# Fitting a nanobody to a PqqD family protein

The site on this PqqD family protein poses a mixed chemical problem. Its helices and strands set hydrophobic side chains beside charged ones, so a binder must cover greasy surface without cutting polar groups off from water and leaving them unpaired.

Target sequence: MTITSTSIFIPNPACPVREIGEGLVIMAPAGDMTHSLEDIGAFVWSHLDGQHDLEALADAVTAAYDVDRATAESDLKAFLADLLASGLVQAVD

Starting binder, a 124-residue nanobody: QVQLQESGGGLVQTGGSLRLSCKASGRTDDIVRMAWSRQAPGKQREFVASIFRSRRLLYYSGSVKGRFTVSRDNAKETVYLQMNDLKPEDSAVYYCAAAEVDDDGDPFSEFEYWGRGTQVTVSS

All structures and binding effects here come from a computational model, and none is measured. Numbering is sequential along each chain, not an antibody scheme. Target residues are always labelled as such; all others belong to the binder. Each trial edits the template, meaning the best design so far.

## CDR loops against the target's helices

Problem 1. If p.Leu57Ala were the only difference from the template, would predicted binding remain the same?

Solution. No, it is predicted to fall sharply, and the template stays. Leu57 in CDR2 rests against target Ile40, Asp75 and Phe79. With alanine, the model finds no reliable binding arrangement, probably because a methyl group cannot fill this largely hydrophobic patch.

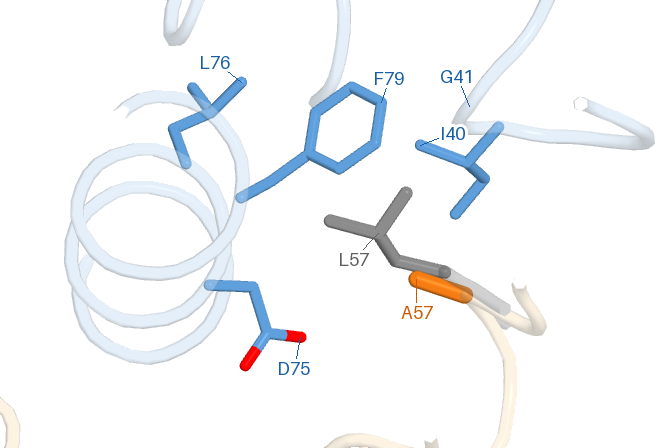
The p.Leu57Ala edit, with the old side chain gray, the new one orange, and target Ile40, Gly41, Asp75, Leu76 and Phe79 blue. Dashes in these pictures mark polar contacts in a single prediction; the discussion ignores those that don't recur across predictions.

Problem 2. In the model, does p.Val32Asn tighten or loosen the complex?

Solution. It greatly loosens the modelled complex and is dropped. Val32 in CDR1 touches target Ser74, whereas the asparagine variant cannot be placed with confidence. A polar amide may be harder to bury here than valine.

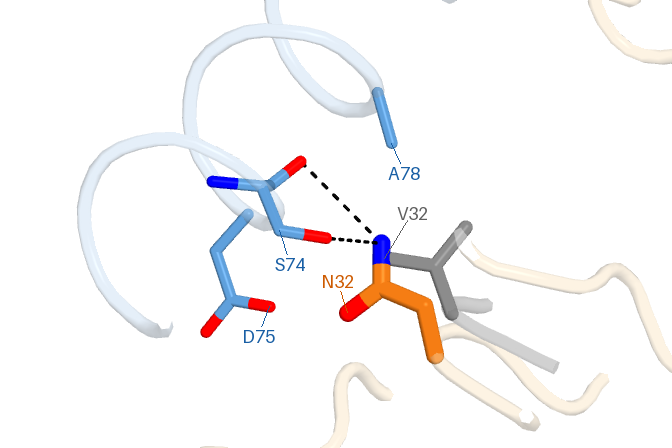
The p.Val32Asn edit beside target Ser74, Asp75 and Ala78.

Problem 3. Rank p.Ser54Tyr against the template: which is predicted to bind more strongly?

Solution. The template is predicted to be far stronger and is retained. Ser54 in CDR2 touches target Val67 and hydrogen-bonds to target Asp75 through both backbone and side chain. Tyrosine leaves the docking uncertain, suggesting that its ring does not fit where a small hydroxyl does.

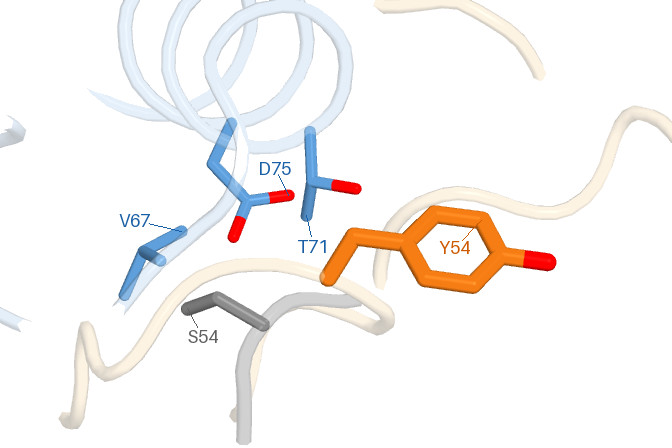
The p.Ser54Tyr variant laid onto the template's pose, with target Val67, Thr71 and Asp75.

Problem 4. Categorise the predicted effect of p.Asp106Gly: affinity-enhancing, affinity-reducing or affinity-neutral?

Solution. It is about neutral in the model, so the template stays. Asp106 in CDR3 forms a salt bridge with target Lys77, while glycine only grazes target Met1 and Thr2. The bridge seems to contribute little, as is common when water competes for the charges.

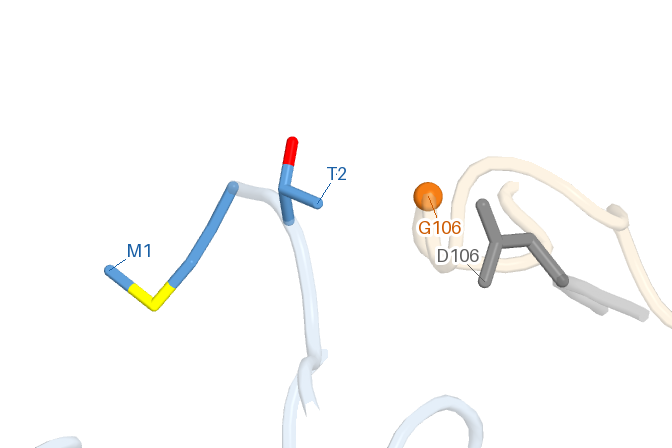
The p.Asp106Gly edit near target Met1 and Thr2, with the old binder laid onto the new pose.

Problem 5. With p.Arg56Thr as the only change, would computed binding hold steady?

Solution. No, computed binding drops steeply, and the edit is discarded. Arg56 in CDR2 lies along target Ile40 and Val67; threonine yields no dependable complex. It may be too short to cover the surface that arginine reaches.

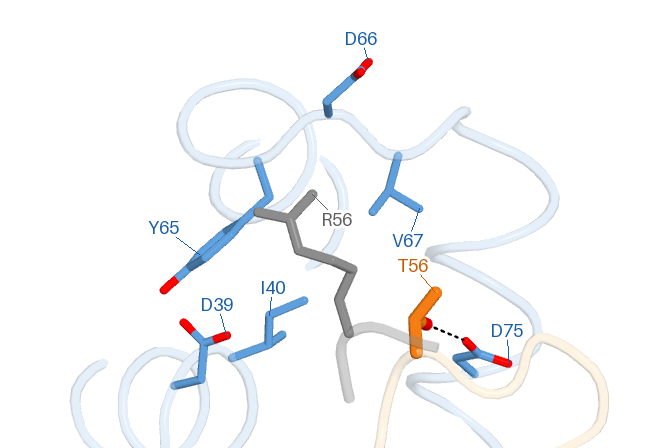
The p.Arg56Thr edit among target Asp39, Ile40, Tyr65, Asp66, Val67 and Asp75.

Problem 6. Does p.Arg33Glu tighten or loosen the modelled complex?

Solution. The modelled complex is far looser, so this template keeps Arg33. That CDR1 residue touches target Asp82 and forms a salt bridge with it. Glutamate leaves the binder without a convincing placement, plausibly because attraction becomes repulsion in this design.

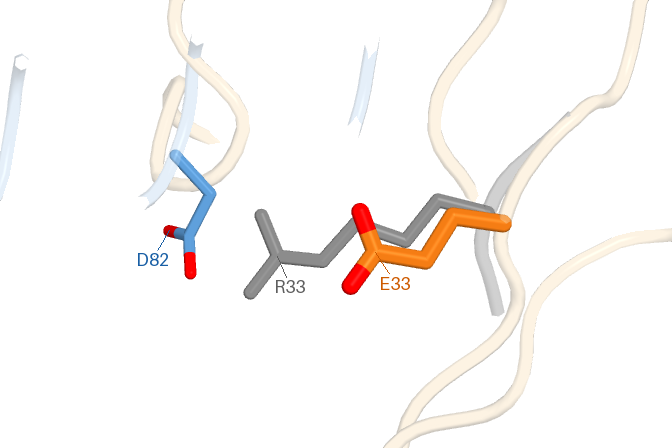
The p.Arg33Glu variant laid onto the template's pose, with target Asp82.

Problem 7. Which ranks higher for predicted binding, p.Arg56Ile or the template?

Solution. The template leads the prediction by a wide margin and stays. Isoleucine might seem suited to Arg56's neighbours, target Ile40 and Val67, yet no reliable docking emerges. Like threonine, it branches close to the backbone, so shape may matter more than hydrophobicity.

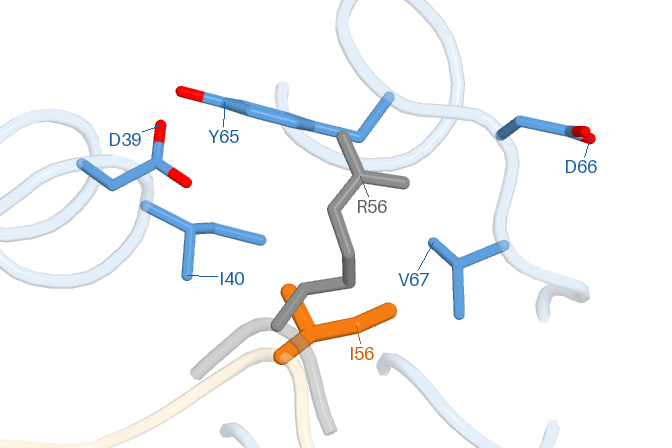
The p.Arg56Ile edit among target Asp39, Ile40, Tyr65, Asp66 and Val67.

Problem 8. Is p.Arg55Gly expected to enhance affinity, reduce it or be neutral?

Solution. It enhances predicted affinity and joins the template. Neither residue makes lasting contact with the target, and Ser54 loses its touch on target Val67, so the contacts do not explain the gain. Glycine may let CDR2 bend more comfortably.

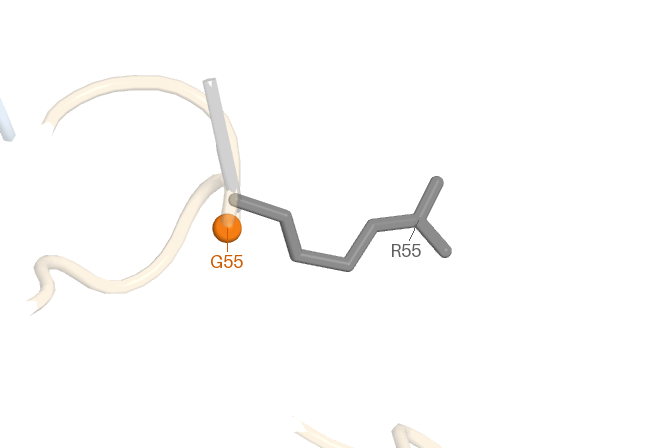
The p.Arg55Gly edit, with no target residue close enough to draw.

Problem 9. If p.Val32Ala + p.Leu57Val were the only differences from the template, would predicted binding remain the same?

Solution. No, a large decrease is predicted, and neither edit is kept. Val32 now touches target Ala78, while Leu57 still meets target Ile40, Asp75 and Phe79. Shortening both leaves no trustworthy placement. Lost packing is a likely cause, but the blame cannot be apportioned.

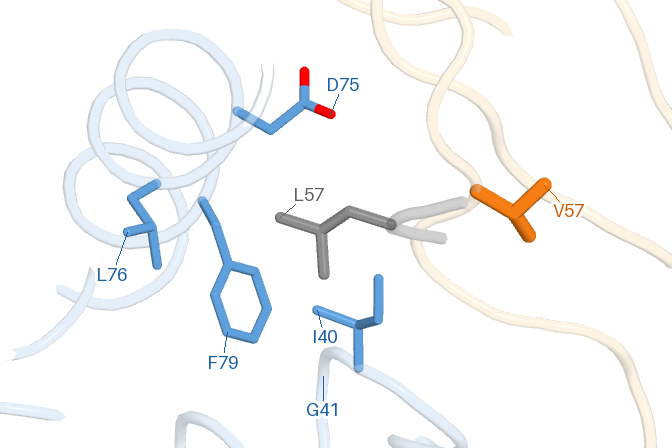
The p.Leu57Val edit beside target Ile40, Gly41, Asp75, Leu76 and Phe79.

## The CDR3 edge

Problem 10. In the model, does p.Val101Tyr tighten or loosen the complex?

Solution. It loosens the modelled complex, and the template stays. Val101 has no persistent target contact. Tyrosine touches and hydrogen-bonds to target Ser74, while framework Lys65 gains contact with target Val25. These additions do not explain the loss: more contact need not mean a better design.

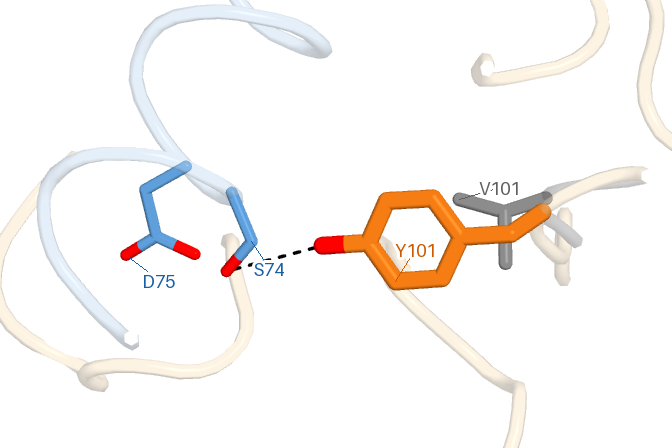
The p.Val101Tyr edit beside target Ser74 and Asp75.

Problem 11. Rank p.Pro107Tyr against the template: which is predicted to bind more strongly?

Solution. The variant appears stronger in the model and becomes the template. Pro107 sits against target Lys77 and Ala78. Tyrosine covers target Ala78, Ala81 and Asp82 and hydrogen-bonds to that aspartate. The small alanines plausibly leave room for a flat ring along the helix.

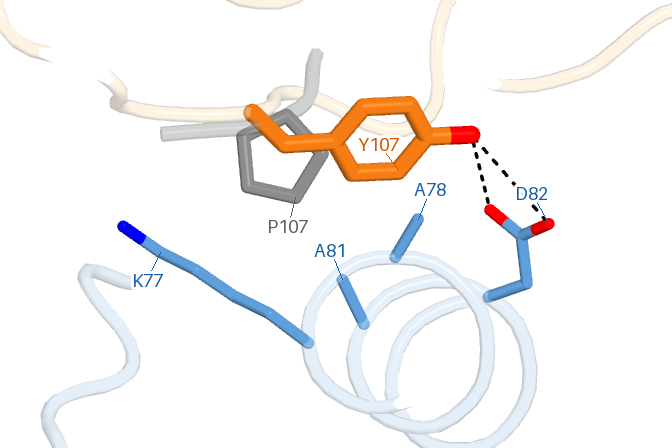
The p.Pro107Tyr edit with target Lys77, Ala78, Ala81 and Asp82.

## The CDR2 face

Problem 12. Categorise p.Ser54His in the model: affinity-enhancing, affinity-reducing or affinity-neutral?

Solution. It strongly reduces predicted affinity and is dropped. Ser54 hydrogen-bonds to target Asp75 through backbone and side chain, whereas the histidine variant has no reliable placement. As with tyrosine, a ring seems too bulky here.

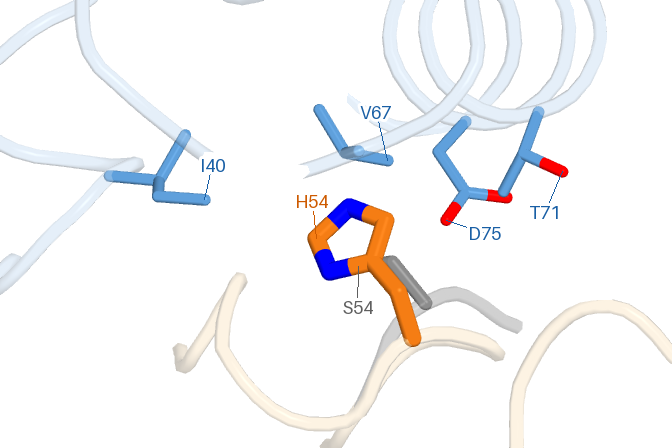
The p.Ser54His edit with target Ile40, Val67, Thr71 and Asp75.

Problem 13. Would predicted binding remain the same with p.Arg56Tyr alone?

Solution. No, it is predicted to fall greatly, so Arg56 stays. In this template, arginine touches target Ile40 and forms a salt bridge with target Asp39. Tyrosine lies against target Ile40, Asp66 and Val67 and hydrogen-bonds to the backbone of target Asp66, but the bridge disappears and Arg53 leaves target Thr71. All three replacements suggest a preference for arginine's flexible reach, its charge, or both.

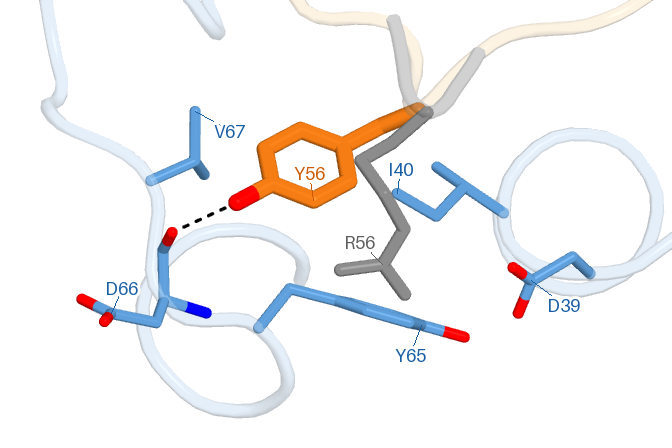
The p.Arg56Tyr edit among target Asp39, Ile40, Tyr65, Asp66 and Val67.

Problem 14. Does p.Leu57Thr tighten or loosen the computed complex?

Solution. It loosens the computed complex and is discarded. Threonine maintains none of leucine's contacts with target Ile40, Asp75 and Phe79, and the binder shifts. Arg53 loses target Thr71 and Asp75, Arg33's packing moves from target Asp82 to target Ala78 and Ala81, and Glu46 meets target Met33. Again, this patch seems to need leucine's nonpolar bulk.

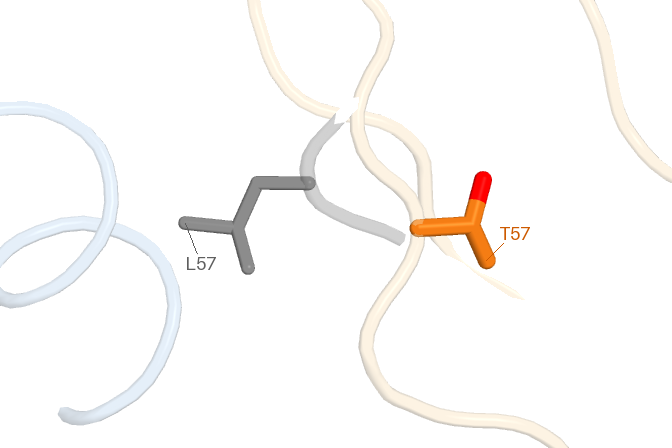
The p.Leu57Thr edit, with the old binder laid onto the new pose and no target residue close enough to draw.

Problem 15. Which is expected to bind more strongly, p.Phe52Tyr or the template?

Solution. The template is expected to be stronger and stays. Both rings contact target Asp75, Ala78 and Phe79, but tyrosine adds a hydrogen bond to target Asp82. Tyr59 loses its own bond to that aspartate, instead bonding to target His35 and Ser86 and touching target Leu83. Gly62 also loses its backbone bond to target Thr34. The added hydroxyl may compete with an existing network.

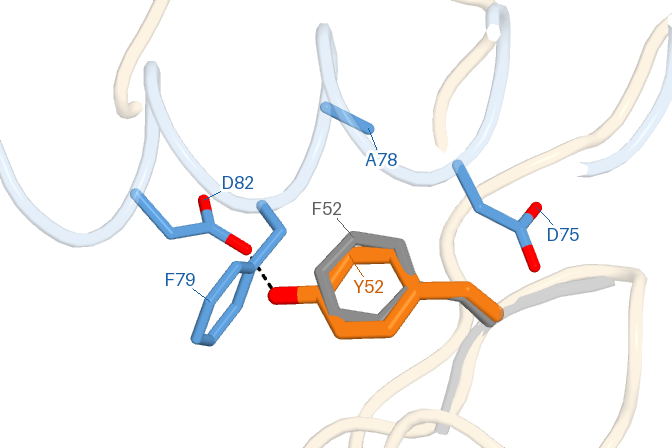
The p.Phe52Tyr edit with target Asp75, Ala78, Phe79 and Asp82.

## Around target Ala78 and Asp82

Problem 16. Is p.Leu58Met + p.Val101Tyr predicted to be affinity-enhancing, affinity-reducing or affinity-neutral?

Solution. The pair enhances predicted affinity, and both edits enter the template. Leu58 only brushes target Glu38, and methionine has no lasting contact. Val101 grazes target Ser74, whereas tyrosine rests on target Lys77 and hydrogen-bonds to the backbone of target Ser74 and Ala78. Ser109 gains a hydrogen bond to target Asp82, while Arg56 loses its bridge to target Asp39.

Tyr101 fares worse in trial 10, but it now has both Met58 and Tyr107 for company. Neither new edit can be credited alone.

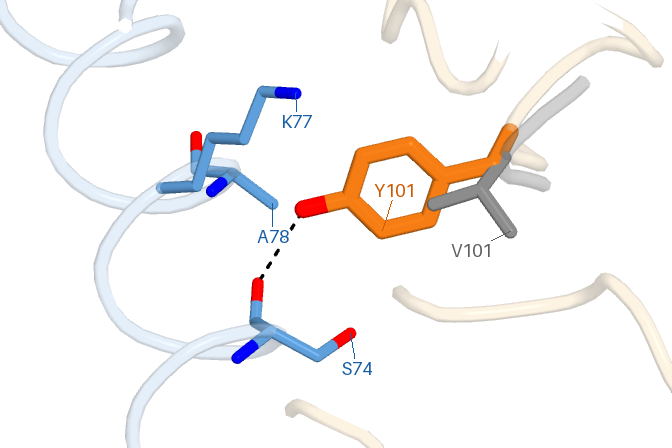
The p.Val101Tyr edit with target Ser74, Lys77 and Ala78.

Problem 17. If p.Arg33Glu were the only difference from the present template, would predicted binding remain the same?

Solution. No, it is predicted to increase, and the edit is kept. The salt bridge to target Asp82 gives way to neighbouring negative charges. Tyr107 also loses its contacts with that aspartate, and Arg53 leaves target Thr71. However, Ser109 gains hydrogen bonds to the backbone of target Ala81 and Asp82.

The contacts explain this reversal of trial 6 only partly. Perhaps the remodelled CDR3 now holds this helix and settles better without arginine nearby.

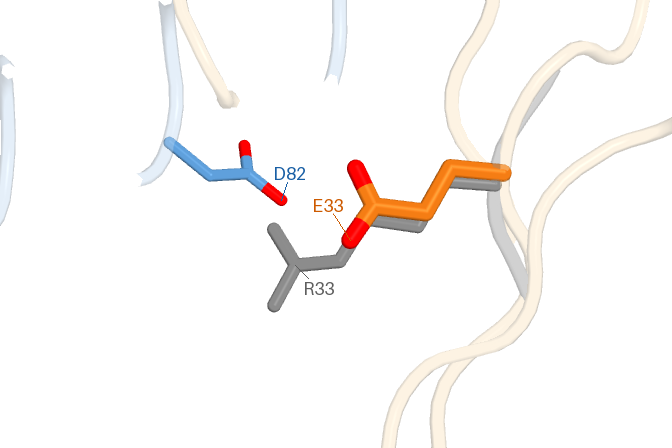
The p.Arg33Glu edit beside target Asp82.

Problem 18. In the model, does p.Tyr59Ser tighten or loosen the complex?

Solution. It greatly loosens the modelled complex, so Tyr59 stays. This CDR2 ring contacts target His35, Leu37, Phe79 and Asp82 and hydrogen-bonds to the aspartate. Serine only hydrogen-bonds to target His35, and the binder docks differently. A hydroxyl alone apparently cannot replace a ring spanning strand and helix.

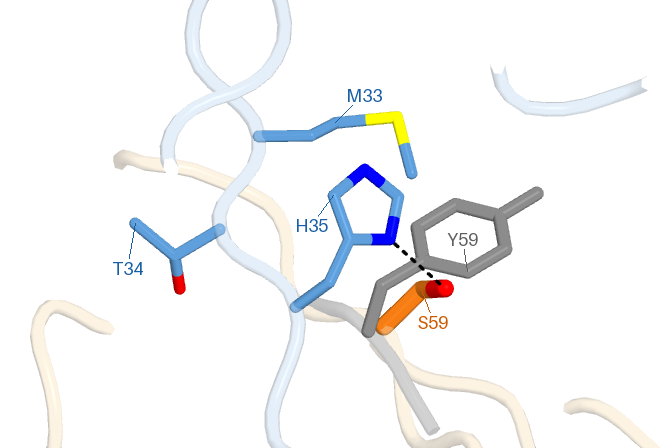
The p.Tyr59Ser edit near target Met33, Thr34 and His35, with the old binder laid onto the new pose.

## The whole interface

The best design carries p.Arg33Glu + p.Arg55Gly + p.Leu58Met + p.Val101Tyr + p.Pro107Tyr. It is predicted to bind far better than the starting nanobody, with a confidently modelled interface.

Final sequence: QVQLQESGGGLVQTGGSLRLSCKASGRTDDIVEMAWSRQAPGKQREFVASIFRSGRLMYYSGSVKGRFTVSRDNAKETVYLQMNDLKPEDSAVYYCAAAEYDDDGDYFSEFEYWGRGTQVTVSS

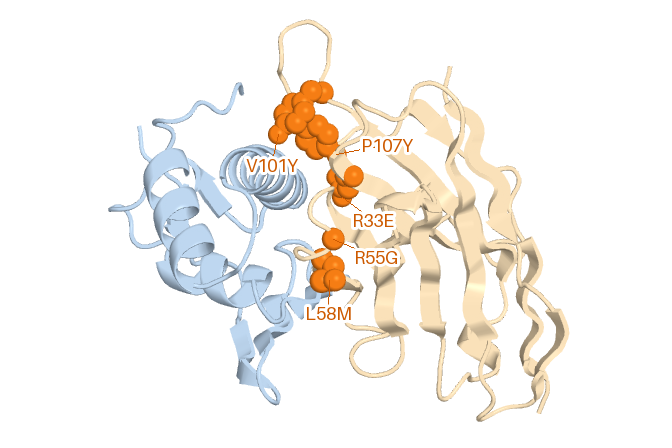
The final complex, with the target pale blue, the binder pale orange and side chains that differ from the start as orange spheres.

The predictions favor a CDR2 core of Phe52, Leu57 and Tyr59 around target Phe79: a plain aromatic ring, a full-length aliphatic side chain and a ring whose hydroxyl reaches target Asp82. They also favor small, polar Ser54 at target Asp75, long Arg56 near target Val67, nonpolar Val32 and glycine at 55. Framework Tyr60, Gly62 and Lys65 engage the strand bearing target Thr34 and Ser36, although no trial tests them.

Along the helix from target Ser74 to Asp82, the model favors Tyr107, together with Tyr101 when Met58 accompanies it. Glutamate at 33 is favored only in that remodelled setting. By these predictions, avoid shrinking 57 or 59, putting a ring at 54, adding a hydroxyl at 52, or replacing Arg56 with a branched or aromatic residue, and recheck an edit whenever the template changes.